# Editing an antibody Fv against a glutaredoxin domain-containing protein

The target is a glutaredoxin domain-containing protein from Saccharomycetaceae: MVSQETINRVKEMINEKEIFIASKTYCPYCFSTIKTLFEELKVPKSKALVLQLNEMDDGADIQEALFEINGQKTVPNIYINGKHIGGNSQLQDLKESGELDDLLEPIME

The starting Fv, with heavy (H:) and light (L:) chains each numbered sequentially: VH: QVQLQESGPGLVKPSETLSLTCTVSGFSFSLLGQHWVRQAPGKGLEWLGVIDYDGDTDYNTPFTSRLTISVDTSKNQFSLKLSSVTAADTAVYYCARGFLLRLQHWGQGTLVTVSS VL: EIVLTQSPDFQSVTPKEKVTITCRASQSVSKSLHWYQQKPDQSPKLLIKHGSKLLSGIPSRFSGSGSGTDFTLTINSLEAEDAATYYCQQSYSSPATFGQGTKLEIK

Co-folded model of the target and the binder:
């Protein structure tokens, strides 16, 4: 069971920058999320906190804390402006509907 | 209240370089693209190109050899240079700003006539 | 390059009538299609983004629909101030392209 201290730390990280992504370096869906946001839509990486959980000593604790916060066990685990988006498939759905543009446009202004 | 205003000579001689400036009034840091669009008299809209916040440019295919779009962030300006102009380049030129290729904010437009 | 073909090129319309303008793309643009209004001697004004999303301050008589290759702009109960040329524009891929325009006149 993950500590309340870890949960509170993860909540702080979620709001540290405009975008938060919990990722793993070998995950194809994480590659797609990163490509969509930073290459295709040209959001500056400086607007995002991207955690590569498999490279962090506390990565498993962070992933468990995210599950406690939002119910998602998987990566990528995505927040935009403090709002939980979900994983890559939810991000791509928002892109196809034009809603992703609406979420990102204030960040780009 | 960001506003865009085109400026530059209204008459350019054939074979010379058309040069326009778009001044952005109202201070704001923006990551939106800075675009140029033109409209020949009585004709439709033609996208010329964009410069992004990182300095990357993308030009419409017919203009790749003649067009330069640049930015001067110290003056809140971006500019258009179109070399080797002919009468076919006579048009109203608009600057515009938007997210990627969607053109949200438009200047008033300025007519440039190419004539001897 | 993605070609956008509008229909009709021109329409003379009585006030309060419903007007429908179509835009057909040569390949799918998903929902990355936008509608602009250009009144005489003015710059274009964005009315609808992403096929159907009405911009703030645009009268509710304007609506848009479609996805992929076929899109429609609808003006319910046309008003005299709506006399203008209307353009569709795709932002799906570079180069950005516009339809040839649809000119609406009031009878």
């Amino acid at each position: 069971m993950v500590s309340q201290e870890t949960i509170n730390r993860v909540k702080e990280m979620i709001n540290e920058k405009e975008i938060f992504i919990a990722s793993k370096t070998y995950c194809p869906y994480c590659f797609s999320t990163i490509k969509t946001l930073f290459e295709e839509l040209k959001v500056p990486k400086s607007k995002a906190l991207v955690l590569q959980l498999n490279e962090m000593d506390d990565g498993a604790d962070i992933q468990e804390a995210l599950f406690e916060i939002n119910g998602q066990k998987t990566v990528p685990n995505i927040y935009i402006n403090g709002k939980h988006i979900g994983g890559n498939s939810q991000l791509q759905d928002l892109k196809e509907s034009g809603e992703l543009d609406d979420l990102l446009e204030p960040i780009m202004e | 209240q960001v506003q865009l205003q085109e400026s530059g000579p209204g008459l350019v001689k054939p074979s010379e370089t058309l040069s326009l400036t778009c001044t952005v009034s109202g201070f704001s840091f923006s990551l939106l693209g800075q675009h140029w669009v033109r409209q020949a008299p009585g004709k439709g809209l033609e996208w010329l190109g964009v410069i992004d916040y990182d300095g990357d440019t993308d030009y419409n295919t017919p203009f790749t050899s003649r067009l330069t779009i640049s930015v001067d962030t110290s003056k809140n300006q971006f500019s258009l240079k179109l070399s080797s102009v002919t009468a076919a380049d006579t048009a109203v030129y608009y600057c515009a700003r938007g997210f990627l290729l969607r053109l949200q904010h438009w200047g008033q437009g300025t007519l440039v006539t190419v004539s001897s | 390059e993605i070609v956008l073909t509008q229909s009709p090129d021109f329409q003379s319309v009585t006030p309060k009538e419903k007007v429908t303008i179509t835009c057909r793309a040569s390949q799918s643009v998903s929902k990355s299609l936008h509608w602009y209004q250009q009144k005489p001697d003015q710059s274009p004004k964005l009315l609808i983004k992403h096929g159907s999303k009405l911009l703030s301050g645009i009268p509710s008589r304007f609506s848009g629909s479609g996805s992929g290759t076929d899109f429609t702009l609808t003006i319910n109960s046309l008003e005299a101030e709506d006399a203008a040329t209307y353009y569709c524009q795709q932002s799906y891929s570079s180069p950005a392209t516009f339809g040839q325009g649809t000119k609406l006149e009031i009878k």

All structures and binding outcomes here are predictions from a modelled interface, not measurements.

## Trial 1: H:Y53W

What does a larger aromatic ring do in CDR-H2?

Result: H:Y53W leaves predicted binding about the same, so the starting design remains the incumbent. Tryptophan preserves the hydrogen bond to target Lys42's backbone and the packing against Pro44, but loses packing with Lys42 and Met108.

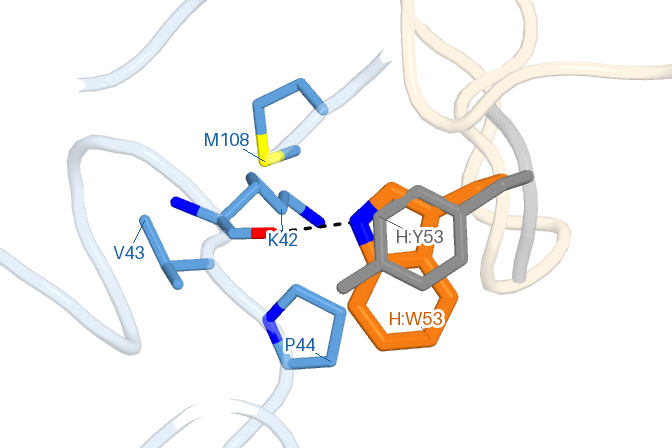
H:Y53W, with the old side chain gray, the new one orange, and target Lys42, Val43, Pro44 and Met108 blue. Throughout, dashed lines are the polar contacts of just the one model drawn; a bond that most other predictions lack is treated as absent in the text.

## Trial 2: H:F29Y

Does adding a hydroxyl in CDR-H1 matter?

Result: H:F29Y makes little predicted difference and is dropped. Phenylalanine only grazes target Glu109, and tyrosine has no lasting contact, suggesting a peripheral position.

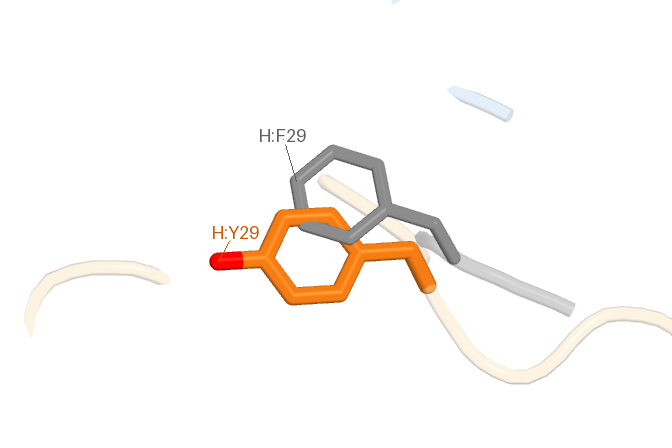
H:F29Y, with no target residue close enough to draw.

## Trial 3: H:L31G and H:L100G

What if leucines in CDR-H1 and CDR-H3 become glycines?

Result: The pair is predicted to impair binding greatly and is discarded. In the incumbent, H:Leu31 rests against target Pro44 and Met108, and H:Leu100 against Leu41. The variant cannot be placed reliably. Lost packing or looser loops could be responsible.

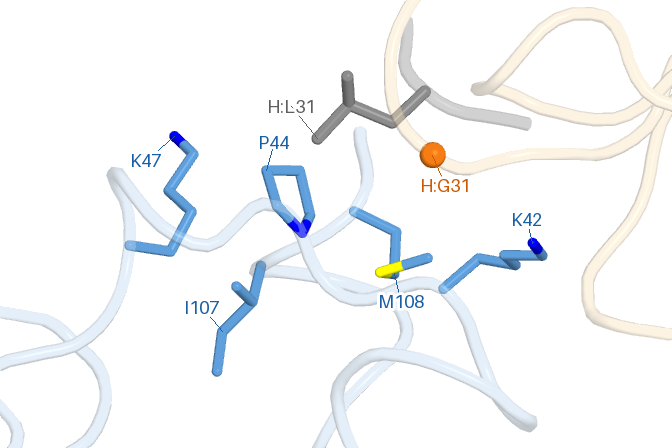
H:L31G with target Pro44, Lys47 and Met108.

## Trial 4: H:L100G and L:Y92R

How does the same CDR-H3 glycine fare alongside an arginine in CDR-L3?

Result: The modelled interface improves, and both edits enter the incumbent. L:Arg92 forms a salt bridge with target Glu96, where tyrosine had no stable contact. H:Gly100 gives up target Leu41, while H:Phe99 gains packing against Glu105. The new charge pair plausibly helps, and H:L31G now looks the likelier cause of the previous loss, though neither is isolated.

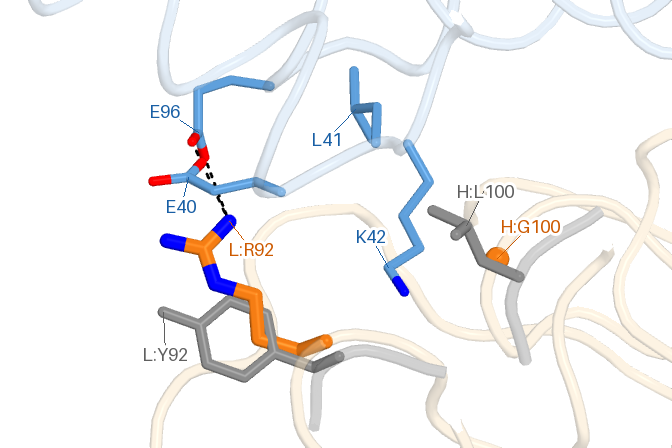
H:L100G and L:Y92R with target Glu40, Leu41, Lys42 and Glu96.

## Trial 5: H:D52Y and L:K31A

What follows from removing a charge from each of CDR-H2 and CDR-L1?

Result: This is a predicted gain, and both edits stay. H:Tyr52 still lies against target Lys42, though the aspartate's salt bridge is gone. L:Ala31 retains packing with target Ser97 and adds a backbone-to-backbone hydrogen bond with Glu96, whose backbone L:Ser30 releases. The smaller residue may let the loop settle closer.

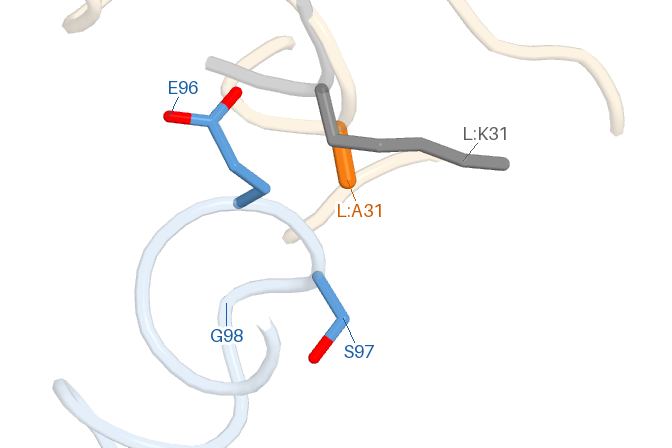
L:K31A with target Glu96, Ser97 and Gly98.

## Trial 6: H:L31W and H:F99L

What happens with more bulk in CDR-H1 and less in CDR-H3?

Result: The variant is predicted to bind worse, so the incumbent stands. H:Trp31 keeps the leucine's contacts and adds target Lys47. H:Leu99 holds Asp101 and Met108 but loses the phenylalanine's contacts with Leu41, Leu104 and Glu105. Reduced coverage of this partly hydrophobic patch is the likelier cost.

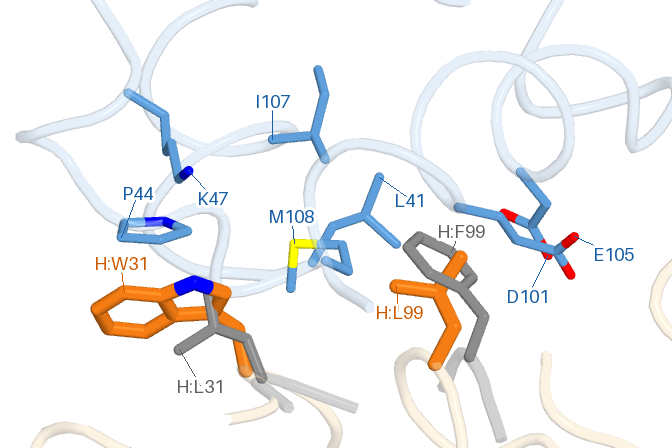
H:F99L and H:L31W with target Leu41, Pro44, Lys47, Asp101, Glu105 and Met108.

## Trial 7: H:L31F and L:K49Y

How do aromatic rings fare in CDR-H1 and the light framework?

Result: The modelled interface deteriorates sharply, and neither edit is kept. The binder shifts, taking H:Phe31 from target Pro44 and Met108 to Lys83, Ile85 and Leu103. L:Tyr49 trades the salt bridge with target Asp102 for packing against Gly98 and a hydrogen bond to Asp101, while L:Ala31 loses Glu96 and Ser97. Either edit could drive the shift.

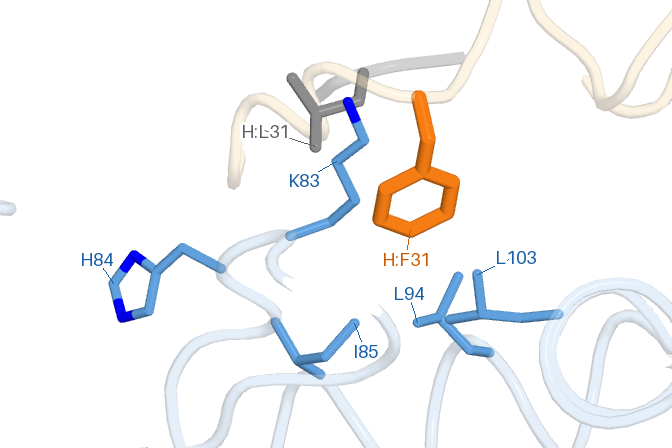
H:L31F, with the old binder laid onto the new pose, beside target Lys83, Ile85 and Leu103.

## Trial 8: H:S30I and L:H50T

What do branched side chains do in CDR-H1 and CDR-L2?

Result: They are predicted to impair binding and are dropped. H:Ile30 loses serine's faint contact with target Met108, and L:Thr50 keeps Gly98 but not Asp101. Although L:Lys49 gains a salt bridge to target Glu105, the backbone hydrogen bonds of H:Leu31 and L:Ala31 disappear, which may outweigh it.

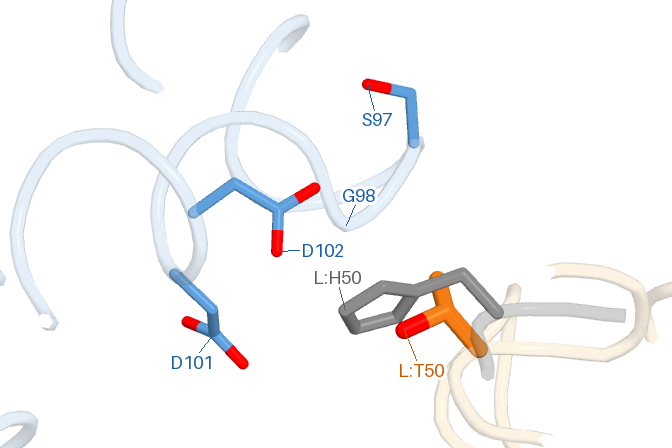
L:H50T with target Ser97, Gly98, Asp101 and Asp102.

## Trial 9: H:F99H and L:S30D

What if CDR-H3 takes a histidine and CDR-L1 an aspartate?

Result: A large predicted loss leaves the incumbent in place. No dependable pose emerges, so only the old contacts offer clues. Histidine is more polar than H:Phe99, which touches target Leu41, Leu104 and Met108. Aspartate may repel target Glu96, the hydrogen-bond partner of L:Ser30.

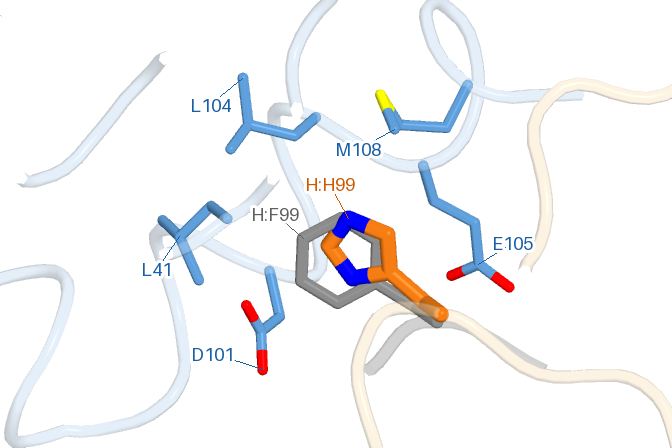
H:F99H with target Leu41, Asp101, Leu104, Glu105 and Met108.

## Trial 10: H:L32N and H:D54Y

How does an amide in CDR-H1 combine with a ring in CDR-H2?

Result: This design is predicted to bind far worse and is set aside. Its placement is uncertain. The edits remove a leucine lying against target Met108 and Glu109 and an aspartate paired with Lys42, and either loss could matter.

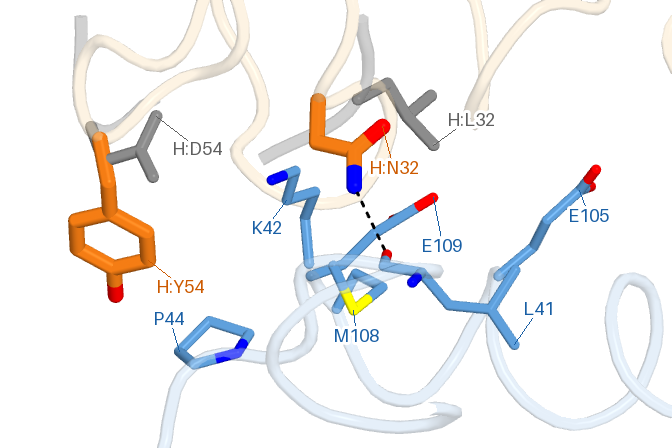
H:L32N and H:D54Y with target Lys42, Met108 and Glu109.

## Trial 11: H:D58Y and H:Q104K

What comes of removing an acid from CDR-H2 and adding a base to CDR-H3?

Result: The edits are predicted to improve binding and are carried forward. Neither old residue has a persistent target contact, whereas H:Tyr58 brushes target Lys42 and H:Lys104 brushes Glu105. Such faint contacts explain little, but a more positive binder may suit this acidic surface.

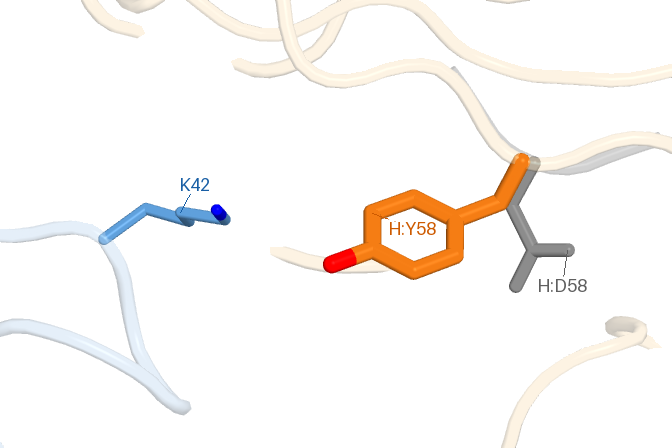
H:D58Y with target Lys42.

## Trial 12: H:Y53S and H:Y58W

What if one CDR-H2 tyrosine shrinks and another grows?

Result: The modelled interface deteriorates, so both tyrosines stay. H:Trp58 sits more fully against target Lys42, but H:Ser53 loses the packing with Lys42 and Pro44. Since tryptophan is tolerated at H:53, a ring there probably matters.

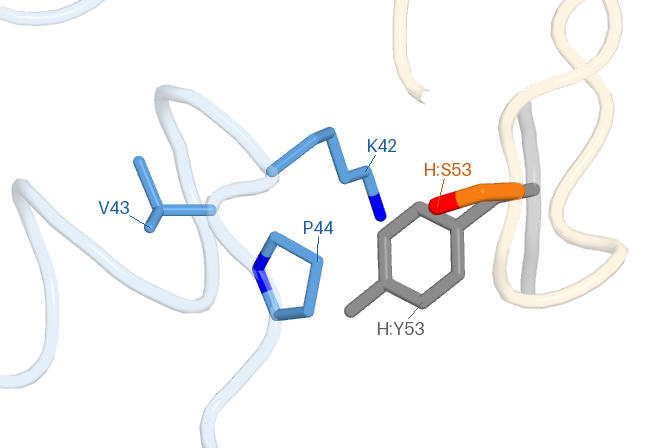
H:Y53S with target Lys42, Val43 and Pro44.

## Trial 13: H:G33A

What does an added methyl group do in CDR-H1?

Result: H:G33A brings a predicted gain and joins the incumbent. Neither glycine nor alanine holds a target contact. Elsewhere, H:Asp54 gains packing with target Lys42, and L:His50 gains hydrogen bonds to Asp102 and the Gly98 backbone. The effect appears indirect, perhaps through a stiffer loop.

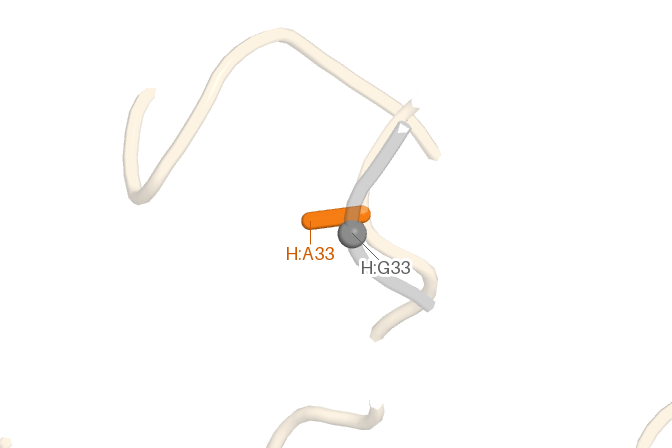
H:G33A, with no target residue near enough to show.

## Trial 14: H:L31D and L:S93R

How do new charges in CDR-H1 and CDR-L3 fare?

Result: Predicted binding is essentially unchanged, and the incumbent remains. H:Asp31 preserves the leucine's packing with target Pro44 and Met108 and its backbone hydrogen bond to Met108. L:Arg93, like serine, finds no steady partner. Fit and backbone position may count for more than hydrophobicity at H:31.

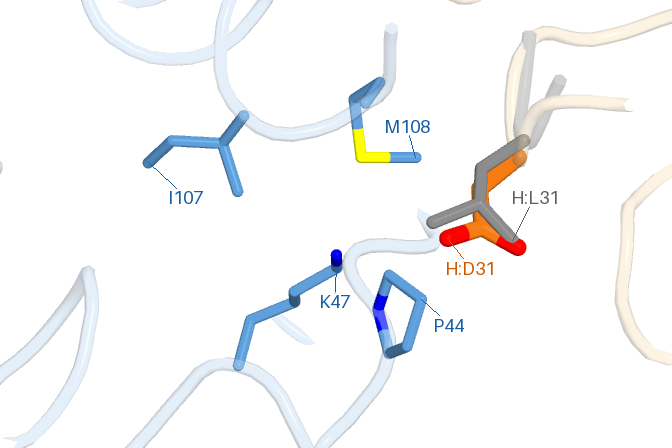
H:L31D with target Pro44, Lys47, Ile107 and Met108.

## Trial 15: H:L32M and L:K49Y

What happens when methionine in CDR-H1 accompanies the framework tyrosine?

Result: The pair is predicted to bind worse and is not kept. H:Met32 adds target Glu105 to the leucine's contacts, but L:Tyr49 only skims Asp102, losing the salt bridge. H:Ser30 and L:Ala31 also lose hydrogen bonds to the target backbone. Both trials containing L:K49Y are predicted losses, which implicates it without isolating it.

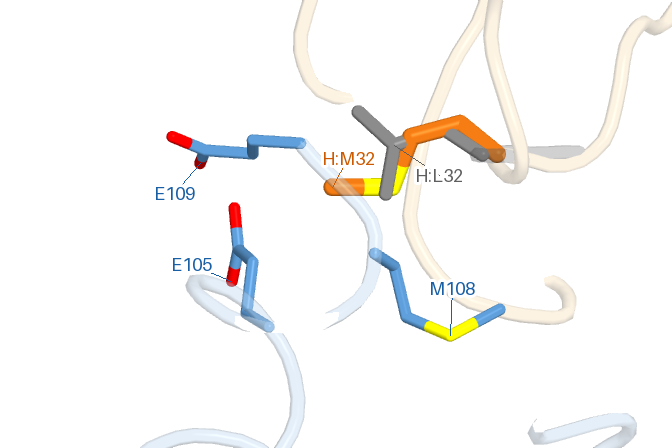
H:L32M with target Glu105, Met108 and Glu109.

## Trial 16: H:Y52Q and H:D54Y

What if CDR-H2 gives up one tyrosine and gains another nearby?

Result: The predicted loss is large, and the incumbent stands. H:Gln52 scarcely reaches target Lys42, while H:Tyr54 touches it without the former salt bridge. H:Tyr53 and H:Asp56 also lose packing against it. Both trials containing H:D54Y fare badly, suggesting that this charge pair matters.

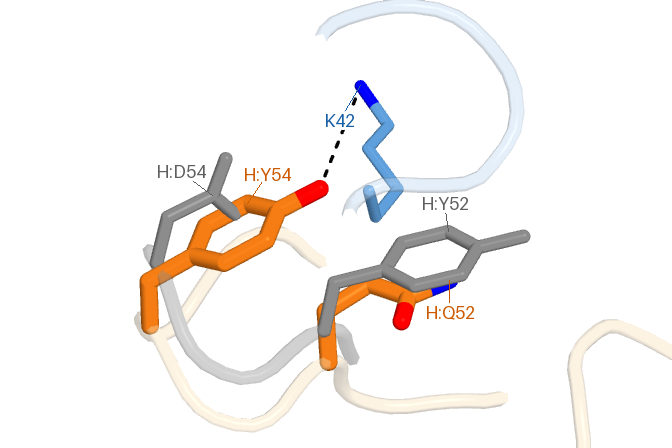
H:D54Y and H:Y52Q with target Lys42.

## The final design

The overall best is the design from trial 13: VH: QVQLQESGPGLVKPSETLSLTCTVSGFSFSLLAQHWVRQAPGKGLEWLGVIYYDGDTYYNTPFTSRLTISVDTSKNQFSLKLSSVTAADTAVYYCARGFGLRLKHWGQGTLVTVSS VL: EIVLTQSPDFQSVTPKEKVTITCRASQSVSASLHWYQQKPDQSPKLLIKHGSKLLSGIPSRFSGSGSGTDFTLTINSLEAEDAATYYCQQSRSSPATFGQGTKLEIK

It carries H:G33A, H:D52Y, H:D58Y, H:L100G, H:Q104K, L:K31A and L:Y92R. It is predicted to bind far better than the start, with a confidently modelled interface.

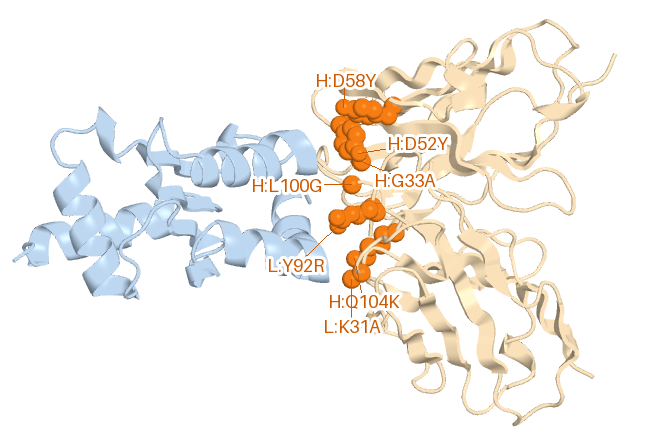
The final complex, with the target pale blue, the binder pale orange and side chains that differ from the start as orange spheres.

## What does this target want from a binder?

The predictions favor positive side chains facing the target's acidic helices: L:Arg92 at Glu96, L:Lys49 and L:Lys53 at Asp102, and H:Arg102 and H:Lys104 at Glu105. Around target Lys42, they favor acids at H:54 and H:56, flanked by rings at H:52 and H:53.

They also favor H:Phe99 across target Leu41, Leu104 and Met108, H:Leu32 against Met108 and Glu109, and L:His50 at Gly98. A medium-sized residue at H:31 and alanine at L:31 suit the backbone hydrogen bonds to target Met108 and Glu96, while H:Ala33 seems to help indirectly.

The models argue against glycine or bulky rings at H:31, shrinking H:Tyr53 or H:Phe99, and removing the charge from H:Asp54 or L:Lys49. These cautions all come from paired edits, so the blame on any single change remains an inference.